Fitting a nanobody to the helical face of a YlbF family regulator

This site on a YlbF family regulator from Bacillota poses a problem of mixed chemistry. Its helices display aromatic and aliphatic side chains among charged ones, so a binder must cover oily surface without stranding charges away from water. All effects on binding described here, like the structures, are computed from a model's assessment of the interface and are not measurements.

Target sequence: MDLVSKARELGIEISKSDKFIEYKNLYNQVYKDEKNKEMIDDFRKKVVDYQLNYANKGKESEEELKKLENLQNIMMMNQDLGKFLIAETNFSIELKDIYEAIEKELELE

Starting nanobody sequence: EVQLVESGGGVVQPGRSLRLSCAASGFPISLASMHWVRQAPGKGLEWIGNIFFGLPAIYNPSLKSLVTISRDDSTNTLYLQMNSLRAEDTAIYYCARSDPPWLVLYRGLYLDYWGKGTLVTVSS

Predicted starting complex, target first:
């Protein structure tokens, strides 16, 4: 069995996890509500724009970061968006732990 | 080692479609957040969209009607389908990888691996 096939098996198991299932359900729920969809899509674009034009270049802008923090706080006050953001974070932590375990076996220290 | 290699760029006439590929090695793209980003001449980087795990792709709202992002996990390849190309779509197109948790604001959080890019020129 090649390495890609083993990775697919891991993906199948991750797809069965409670964290992924909750994230997927909330993802679908958020995208059915047009107001919620617009808010999250706008926020994602602004976060990625900041990463591309500041963080990726080794720069920071306190002004822009404060704008993003304010938007995140507004979204957390919305019950559906808040649950979605938490679920995405929880699933992302699970994936990061898996990634770190793989990196440790590769001795990428 | 992580490598991303874009291909499929070239010269194309306005109104035509083009499909770009990004071959990934050193990690399974099914477990990563994969992005397309472009840079037009003299412009900053513009995010096109991303695909993350088993979820539908997410797009820059300004481009969502023009592009489709997909991936083939069996060949570890990311795709960008672009339709109805215009001269302003002339750019170097990059694929890139990010860490999964990017909704939380972090100073210094960014896309960590990039391909070298593939040039798309849309001209008459």
């Amino acid at each position: 069995m090649d390495l890609v096939s083993k990775a697919r098996e891991l993906g199948i198991e991750i797809s069965k996890s409670d964290k992924f299932i909750e994230y997927k359900n909330l993802y679908n729920q958020v995208y059915k509500d047009e107001k919620n969809k617009e808010m999250i899509d706008d926020f994602r674009k602004k976060v990625v724009d900041y990463q591309l034009n500041y963080a990726n270049k080794g720069k920071e802008s306190e002004e822009e970061l404060k704008k993003l923090e304010n938007l995140q706080n507004i979204m957390m006050m919305n019950q559906d968006l808040g649950k979605f953001l938490i679920a995405e974070t929880n699933f992302s932590i699970e994936l990061k732990d898996i990634y770190e375990a793989i990196e440790k076996e590769l001795e990428l220290e | 080692e992580v490598q991303l290699v874009e291909s499929g760029g070239g010269v194309v006439q306005p109104g035509r479609s083009l499909r770009l590929s990004c071959a990934a090695s050193g990690f399974p793209i099914s477990l990563a957040s994969m992005h397309w980003v472009r840079q037009a001449p003299g412009k900053g980087l513009e995010w096109i969209g991303n695909i993350f795990f088993g979820l539908p792709a997410i797009y820059n709202p300004s481009l969502k009607s023009l592009v489709t992002i997909s991936r083939d996990d069996s060949t570890n390849t990311l795709y960008l389908q672009m339709n109805s190309l215009r001269a302003e779509d002339t750019a170097i197109y990059y694929c890139a990888r990010s860490d999964p948790p990017w909704l939380v604001l972090y100073r210094g959080l960014y896309l960590d691996y990039w391909g070298k890019g593939t040039l798309v020129t849309v001209s008459s």

Each step makes substitutions in the template, the best nanobody so far, and is compared with it. Substitutions carry forward only where stated. CDR1, CDR2 and CDR3 are the nanobody's binding loops.

What does Leu31→Phe + Ala32→Phe + Gly54→Phe do? Predicted binding is reduced. In CDR1, Leu31 only grazes target Leu10, Gly11 and Ile14, and Ala32 has no steady partner, while CDR2 Gly54 brushes target Phe20. The variant cannot be placed reliably, perhaps because the added rings crowd the loops.

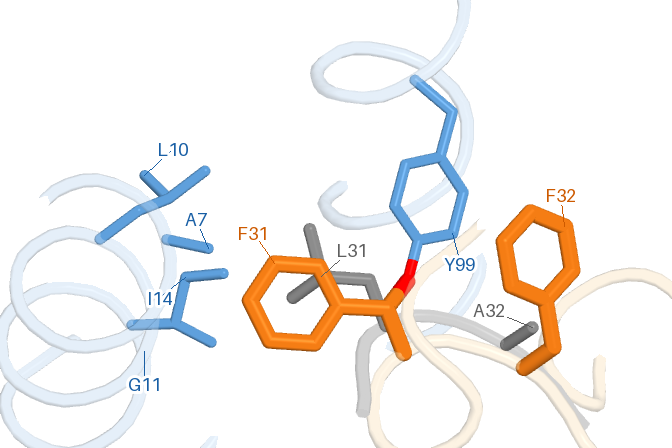
Leu31→Phe + Ala32→Phe, with old side chains gray, new ones orange, and target residues including Leu10, Gly11 and Ile14 blue. Only one of the repeated predictions is pictured each time, with dashes for its possible hydrogen bonds; the discussion ignores those that don't recur across predictions.

How does Pro56→Leu + Pro100→Met fare? It is predicted to be very damaging. CDR2 Pro56 rests against target Tyr27 and hydrogen-bonds to it through the backbone, while CDR3 Pro100 meets target Ser92 and Leu95. No dependable complex emerges, and removing the prolines may loosen both loops.

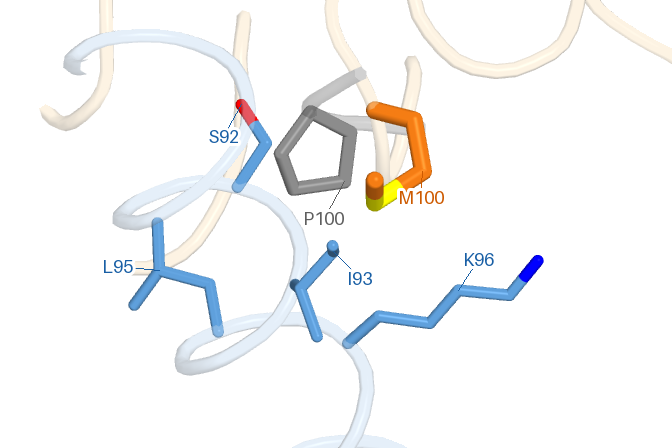
Pro100→Met, overlaid on the template's pose, near target Ser92, Leu95 and Lys96.

What follows from Leu31→Gly + Phe52→Arg? The predicted effect is strongly negative. Leu31 makes only light contact, but CDR2 Phe52 nestles against target Tyr23, Phe91 and Leu95. A charge probably suits that hydrophobic patch poorly, although the new contacts are uncertain and the glycine may contribute.

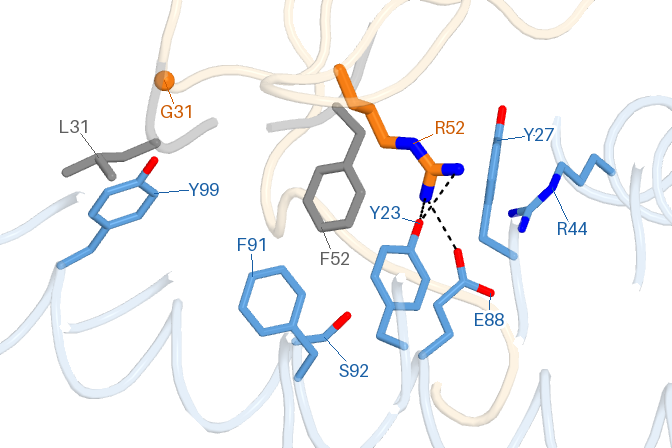
Phe52→Arg + Leu31→Gly with target Tyr23, Phe91 and Tyr99.

What happens with Phe53→Leu + Leu55→Gly in CDR2? This step is predicted to be harmful. Phe53 lies against target Ile14, Phe20 and Phe91, and Leu55 against target Tyr23, Lys24 and Tyr27. Smaller residues may cover less of this surface, but there is no trustworthy pose to confirm it.

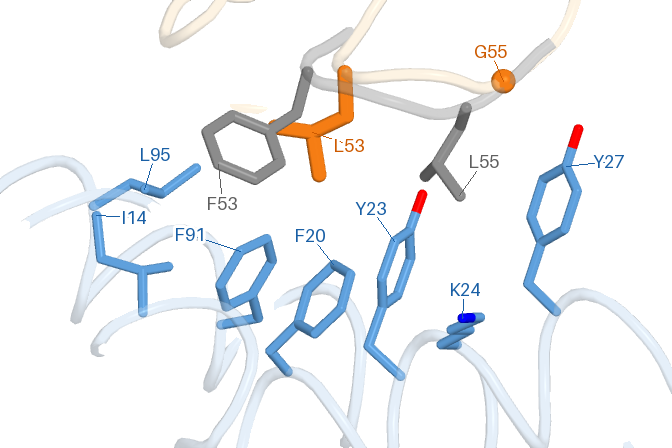
Phe53→Leu + Leu55→Gly with target Phe20, Tyr23, Tyr27 and Phe91.

How does Leu55→Gly + Leu109→Glu + Tyr110→Val compare with the template? Predicted binding is greatly reduced. Besides removing the Leu55 side chain, the step alters CDR3, putting a charge where Leu109 skims target Gln51 and deleting the ring that meets target Ala55. The variant's placement is unclear, and any of these could matter.

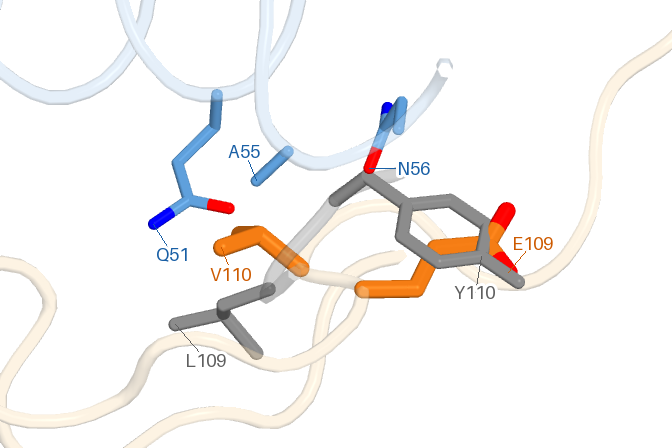
Tyr110→Val + Leu109→Glu beside target Gln51, Ala55 and Asn56.

What is the effect of Phe52→Asp + Leu55→Gly + Pro101→Gly? It is predicted to be very harmful, leaving the binding mode unresolved. A carboxylate is plausibly costly where Phe52 covers target Tyr23, Phe91 and Leu95. CDR3 Pro101 hardly reaches target Ser92, but the new glycines could make both loops floppier.

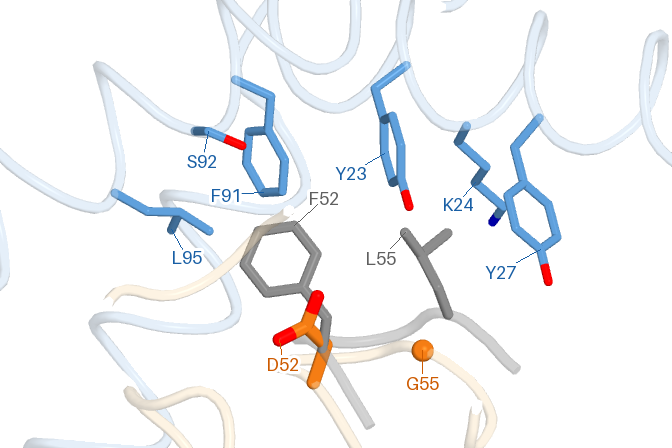
Leu55→Gly + Phe52→Asp with target Tyr23, Tyr27, Phe91 and Leu95.

Where does Leu31→Phe + Phe53→Leu + Leu105→Ser lead? The predicted effect is negative, with no settled pose. Leu31 is peripheral, as is CDR3 Leu105 beside target Phe43 and Val47. Another setback involving Leu53 suggests that a ring fits better against target Phe20 and Phe91, though that substitution is not isolated.

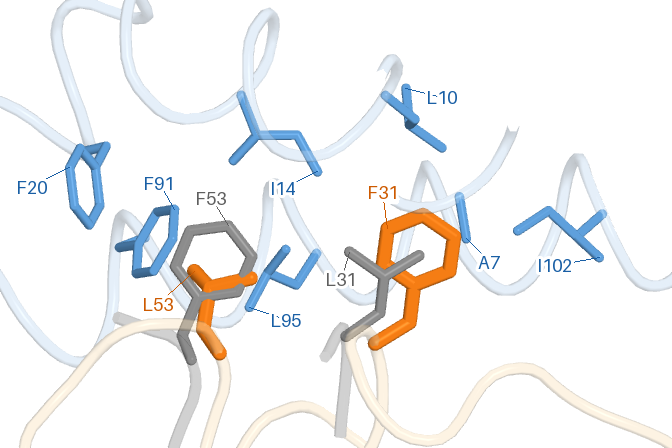
Phe53→Leu + Leu31→Phe with target Leu10, Ile14, Phe20 and Phe91.

What comes of Gly108→Phe + Leu109→Tyr in CDR3? Predicted binding is essentially unchanged, and the template stays. Where glycine has no steady partner, Phe108 reaches target Val47, Leu65 and Leu68. Tyr109 replaces a faint contact with a hydrogen bond to target Arg44 and a backbone one to Gln51. These added contacts do not explain the lack of gain.

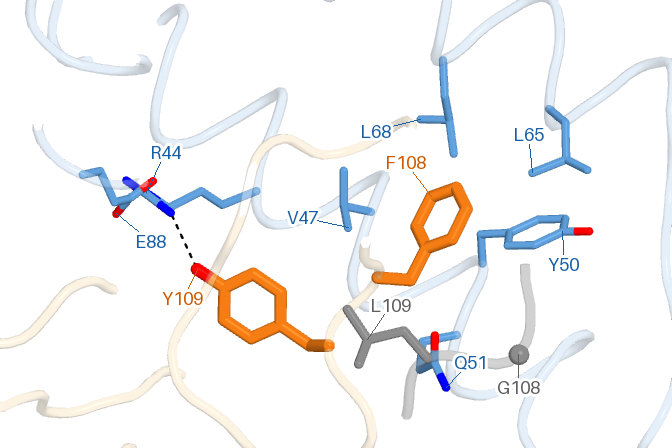
Leu109→Tyr + Gly108→Phe, with the template overlaid on the new pose, near target Arg44, Val47, Gln51 and Leu65.

What about Leu55→Gly + Trp102→Phe? This pair is predicted to be damaging, and its position on the target is uncertain. CDR3 Trp102 has no consistent target contact in the template. The cost may come from a flexible glycine beside target Tyr23 and Tyr27, or from a reshaped CDR3.

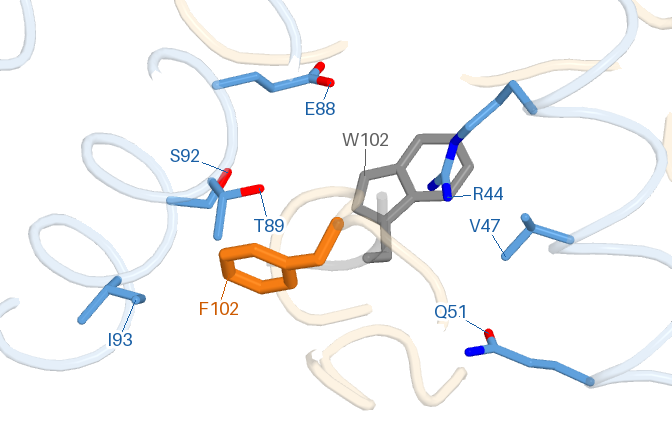
Trp102→Phe with target Arg44, Glu88 and Thr89.

How does CDR2 respond to Phe53→Met + Pro56→Gly? Predicted binding is sharply reduced. A flexible chain replaces the ring against target Phe20 and Phe91, and glycine replaces the rigid proline at target Tyr27. Lost shape is a reasonable inference, though the new contacts cannot be read reliably.

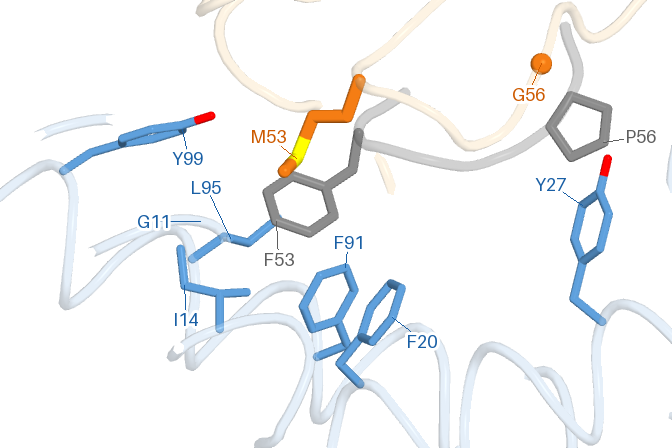
Phe53→Met + Pro56→Gly with target Phe20, Tyr27 and Phe91.

What does Leu31→Phe + Leu105→Asn do? It is predicted to be harmless but no better, so it is not kept. Phe31 makes firmer contact with target Leu10 and Ile14, while position 105 trades glancing contacts at target Phe43 and Val47 for one at Gln72. CDR2 loses some contact with target Lys24 and Tyr27, possibly offsetting any gain.

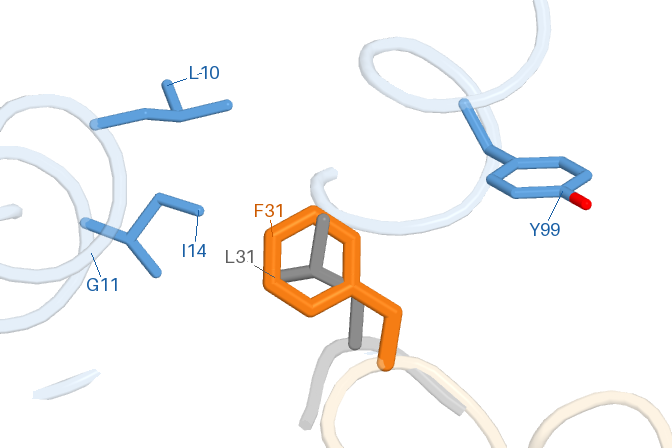
Leu31→Phe beside target Leu10, Gly11, Ile14 and Tyr99.

How does Leu55→Ile + Pro56→Ala + Leu111→Tyr turn out? The predicted effect is strongly negative, with no convincing arrangement. CDR3 Leu111 only skirts target Gln51, Leu52 and Asn56, whereas the CDR2 pair sits against target Tyr27. Each replacement of Pro56 accompanies a large loss, suggesting that its rigidity matters.

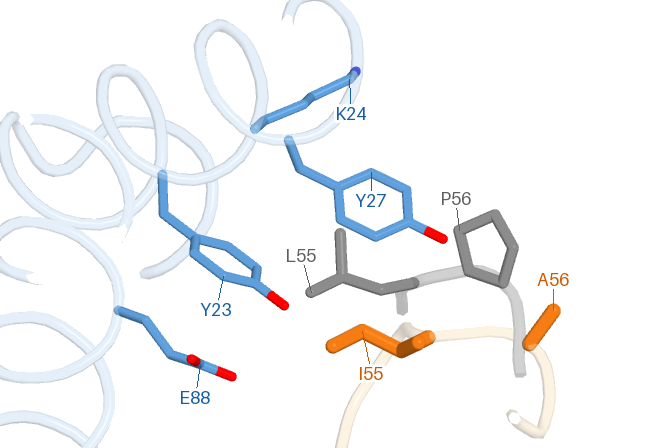
Leu55→Ile + Pro56→Ala near target Tyr23, Lys24 and Tyr27.

What results from Leu55→Tyr + Ile58→Asp in CDR2? The step is predicted to be very damaging. Both original residues touch target Tyr27, and Ile58 also meets target Arg44. The variant's pose is doubtful, but tyrosine may be too bulky, and aspartate may be repelled by nearby target Asp41.

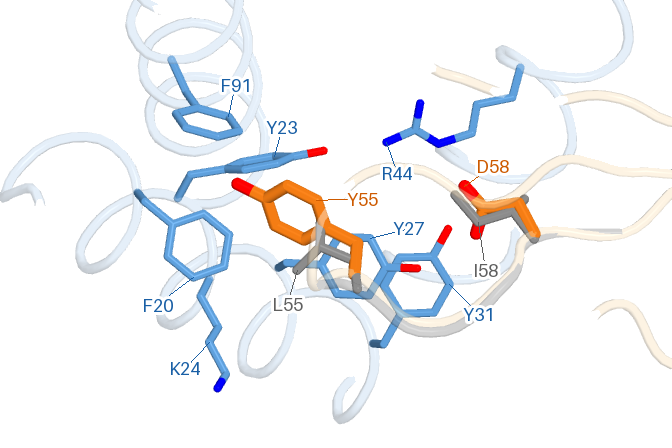
Ile58→Asp + Leu55→Tyr, overlaid on the template's pose, with target Tyr23, Tyr27 and Arg44.

And Leu55→Gly + Ile58→Asp + Leu105→Pro? Predicted binding is greatly reduced, and no clear complex forms in the model. Aspartate again replaces a hydrophobic contact with target Tyr27 and Arg44, consistent with an unwelcome charge. The glycine, or a proline constraining CDR3, could also contribute.

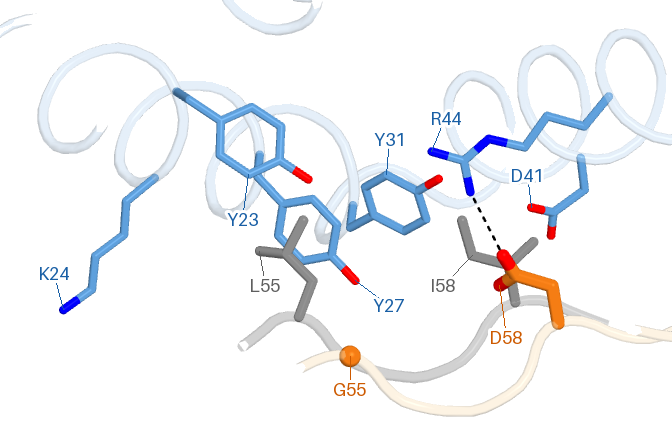
Ile58→Asp + Leu55→Gly with target Tyr27, Asp41 and Arg44.

What happens with Leu55→Pro + Ile58→Leu + Leu109→Val? Predicted binding is improved, and this becomes the template. Pro55 gives up leucine's side-chain contacts but takes over from Pro56 the backbone hydrogen bond to target Tyr27. Position 58 keeps target Arg44 and gains Ile40, while Val109 remains marginal. Elsewhere, binder Pro28 gains target Tyr99, and Phe52 and Phe53 change some partners. Proline may stiffen CDR2 in a useful shape, but the credit belongs to the whole set.

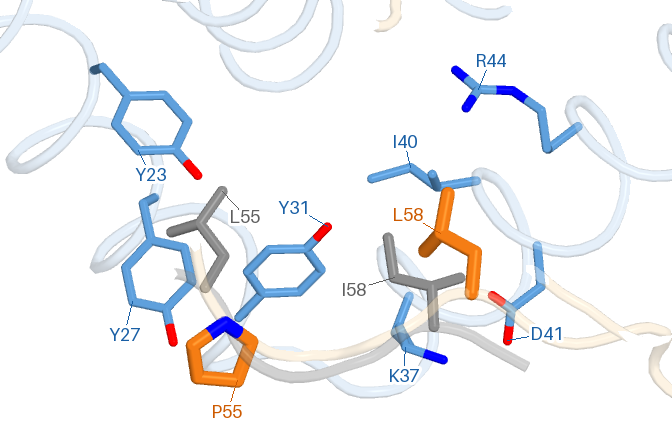
Ile58→Leu + Leu55→Pro with target Tyr27, Ile40 and Arg44.

How does Ser33→Phe + Val109→Ser fare? It is predicted to be highly advantageous, and both substitutions join the template. CDR1 Ser33 has no regular partner, whereas Phe33 leans on target Glu88. Ser109, like valine, only brushes target Gln51 and Asn56. Binder Phe52 picks up target Tyr23 and Phe91, although CDR3 loses contacts at target Thr89 and Ser92. The new ring may help seat CDR2, but its effect cannot be separated from the serine's.

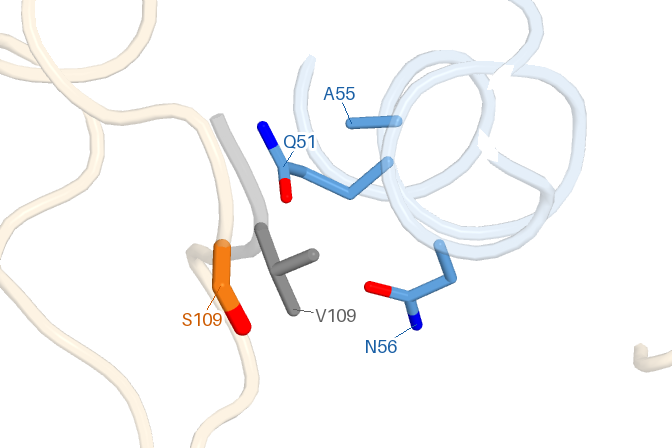
Val109→Ser beside target Gln51, Ala55 and Asn56.

What follows from Phe52→Asp + Pro101→Gly + Ser109→Leu? The combination is predicted to be very harmful. In this template Phe52 contacts target Tyr23, Glu88, Phe91 and Ser92, Pro101 meets target Arg44 and Val47, and Ser109 is peripheral. The variant has no reliable placement. Aspartate would remove aromatic contact and bring like charge near Glu88, while glycine may slacken CDR3.

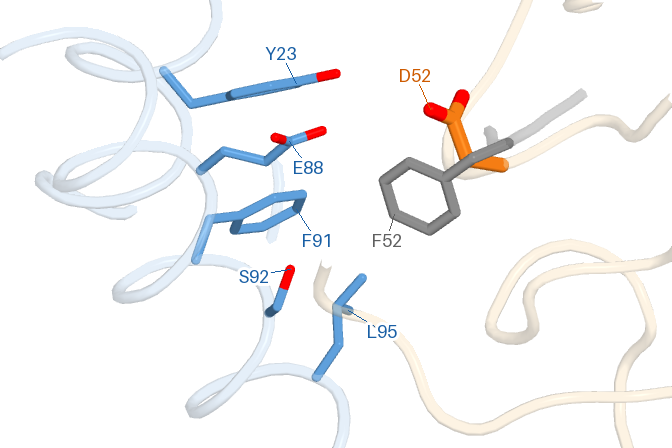
Phe52→Asp among target Tyr23, Glu88, Phe91 and Ser92.

What is the effect of Phe33→Lys + Tyr110→Leu? Predicted binding is severely reduced, and the geometry becomes uncertain. The step removes the rings lying on target Glu88 and on target Val47 and Gln51. Lysine could in principle pair with Glu88, but any such attraction appears insufficient to compensate.

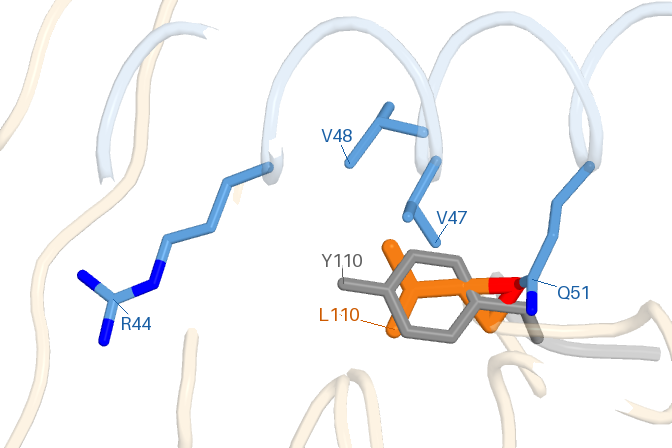
Tyr110→Leu near target Val47, Val48 and Gln51.

Where does Leu31→Phe + Leu58→Asn lead? It is predicted to be helpful, and both substitutions are kept. Phe31 retains the contacts that Leu31 now makes with target Leu95 and Tyr99. Leu58 spreads across target Tyr31, Lys37, Ile40, Asp41 and Arg44, whereas Asn58 hydrogen-bonds to Asp41 and stays against Arg44. Binder Phe52 also gains target Leu95, while binder Asn50 loses its hold on Arg44. A neutral amide plausibly suits this charged patch, though Phe31 may share the credit.

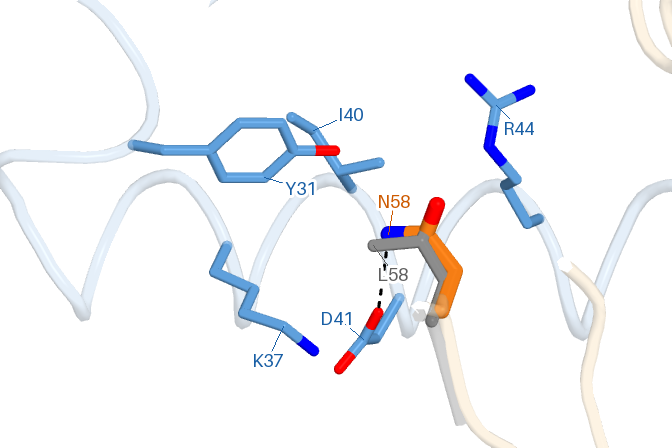
Leu58→Asn with target Lys37, Asp41 and Arg44.

The best design overall carries Leu31→Phe + Ser33→Phe + Leu55→Pro + Ile58→Asn + Leu109→Ser. Its predicted binding is greatly improved over the start, and its interface is modelled with confidence.

Final sequence: EVQLVESGGGVVQPGRSLRLSCAASGFPISFAFMHWVRQAPGKGLEWIGNIFFGPPANYNPSLKSLVTISRDDSTNTLYLQMNSLRAEDTAIYYCARSDPPWLVLYRGSYLDYWGKGTLVTVSS

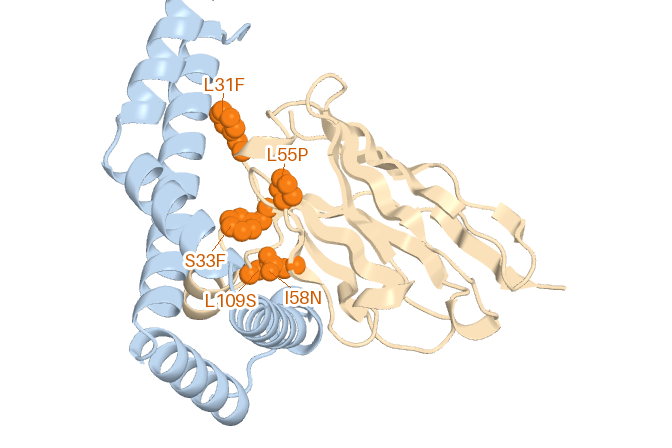
The final complex, with the target pale blue, the binder pale orange and side chains that differ from the start as orange spheres.

The predictions favor an aromatic core, with binder Phe52 and Phe53 covering target Phe20, Tyr23, Phe91 and Leu95, flanked by binder Phe31 at target Tyr99 and binder Phe33 at target Glu88. They favor prolines at binder positions 55 and 56 beside target Tyr27, and an uncharged residue at 58, where asparagine can hydrogen-bond to target Asp41.

In the final CDR3, Trp102 lies against target Phe43, Leu85 and Ile86, Tyr110 covers target Val47 and Gln51, and a small serine suffices at 109. Hydrophobic framework residues cover target Val48 and Leu52, while salt bridges join binder Lys64 to target Glu34 and binder Asp99 to target Lys96.

The predictions disfavor combinations that put a charge at binder position 52, aspartate at 58 or glycine at 55, that replace Pro56, or that strip the rings from 33, 53 or 110. Because every step changes several residues, these are patterns across combinations, and extra contacts alone do not guarantee better predicted binding.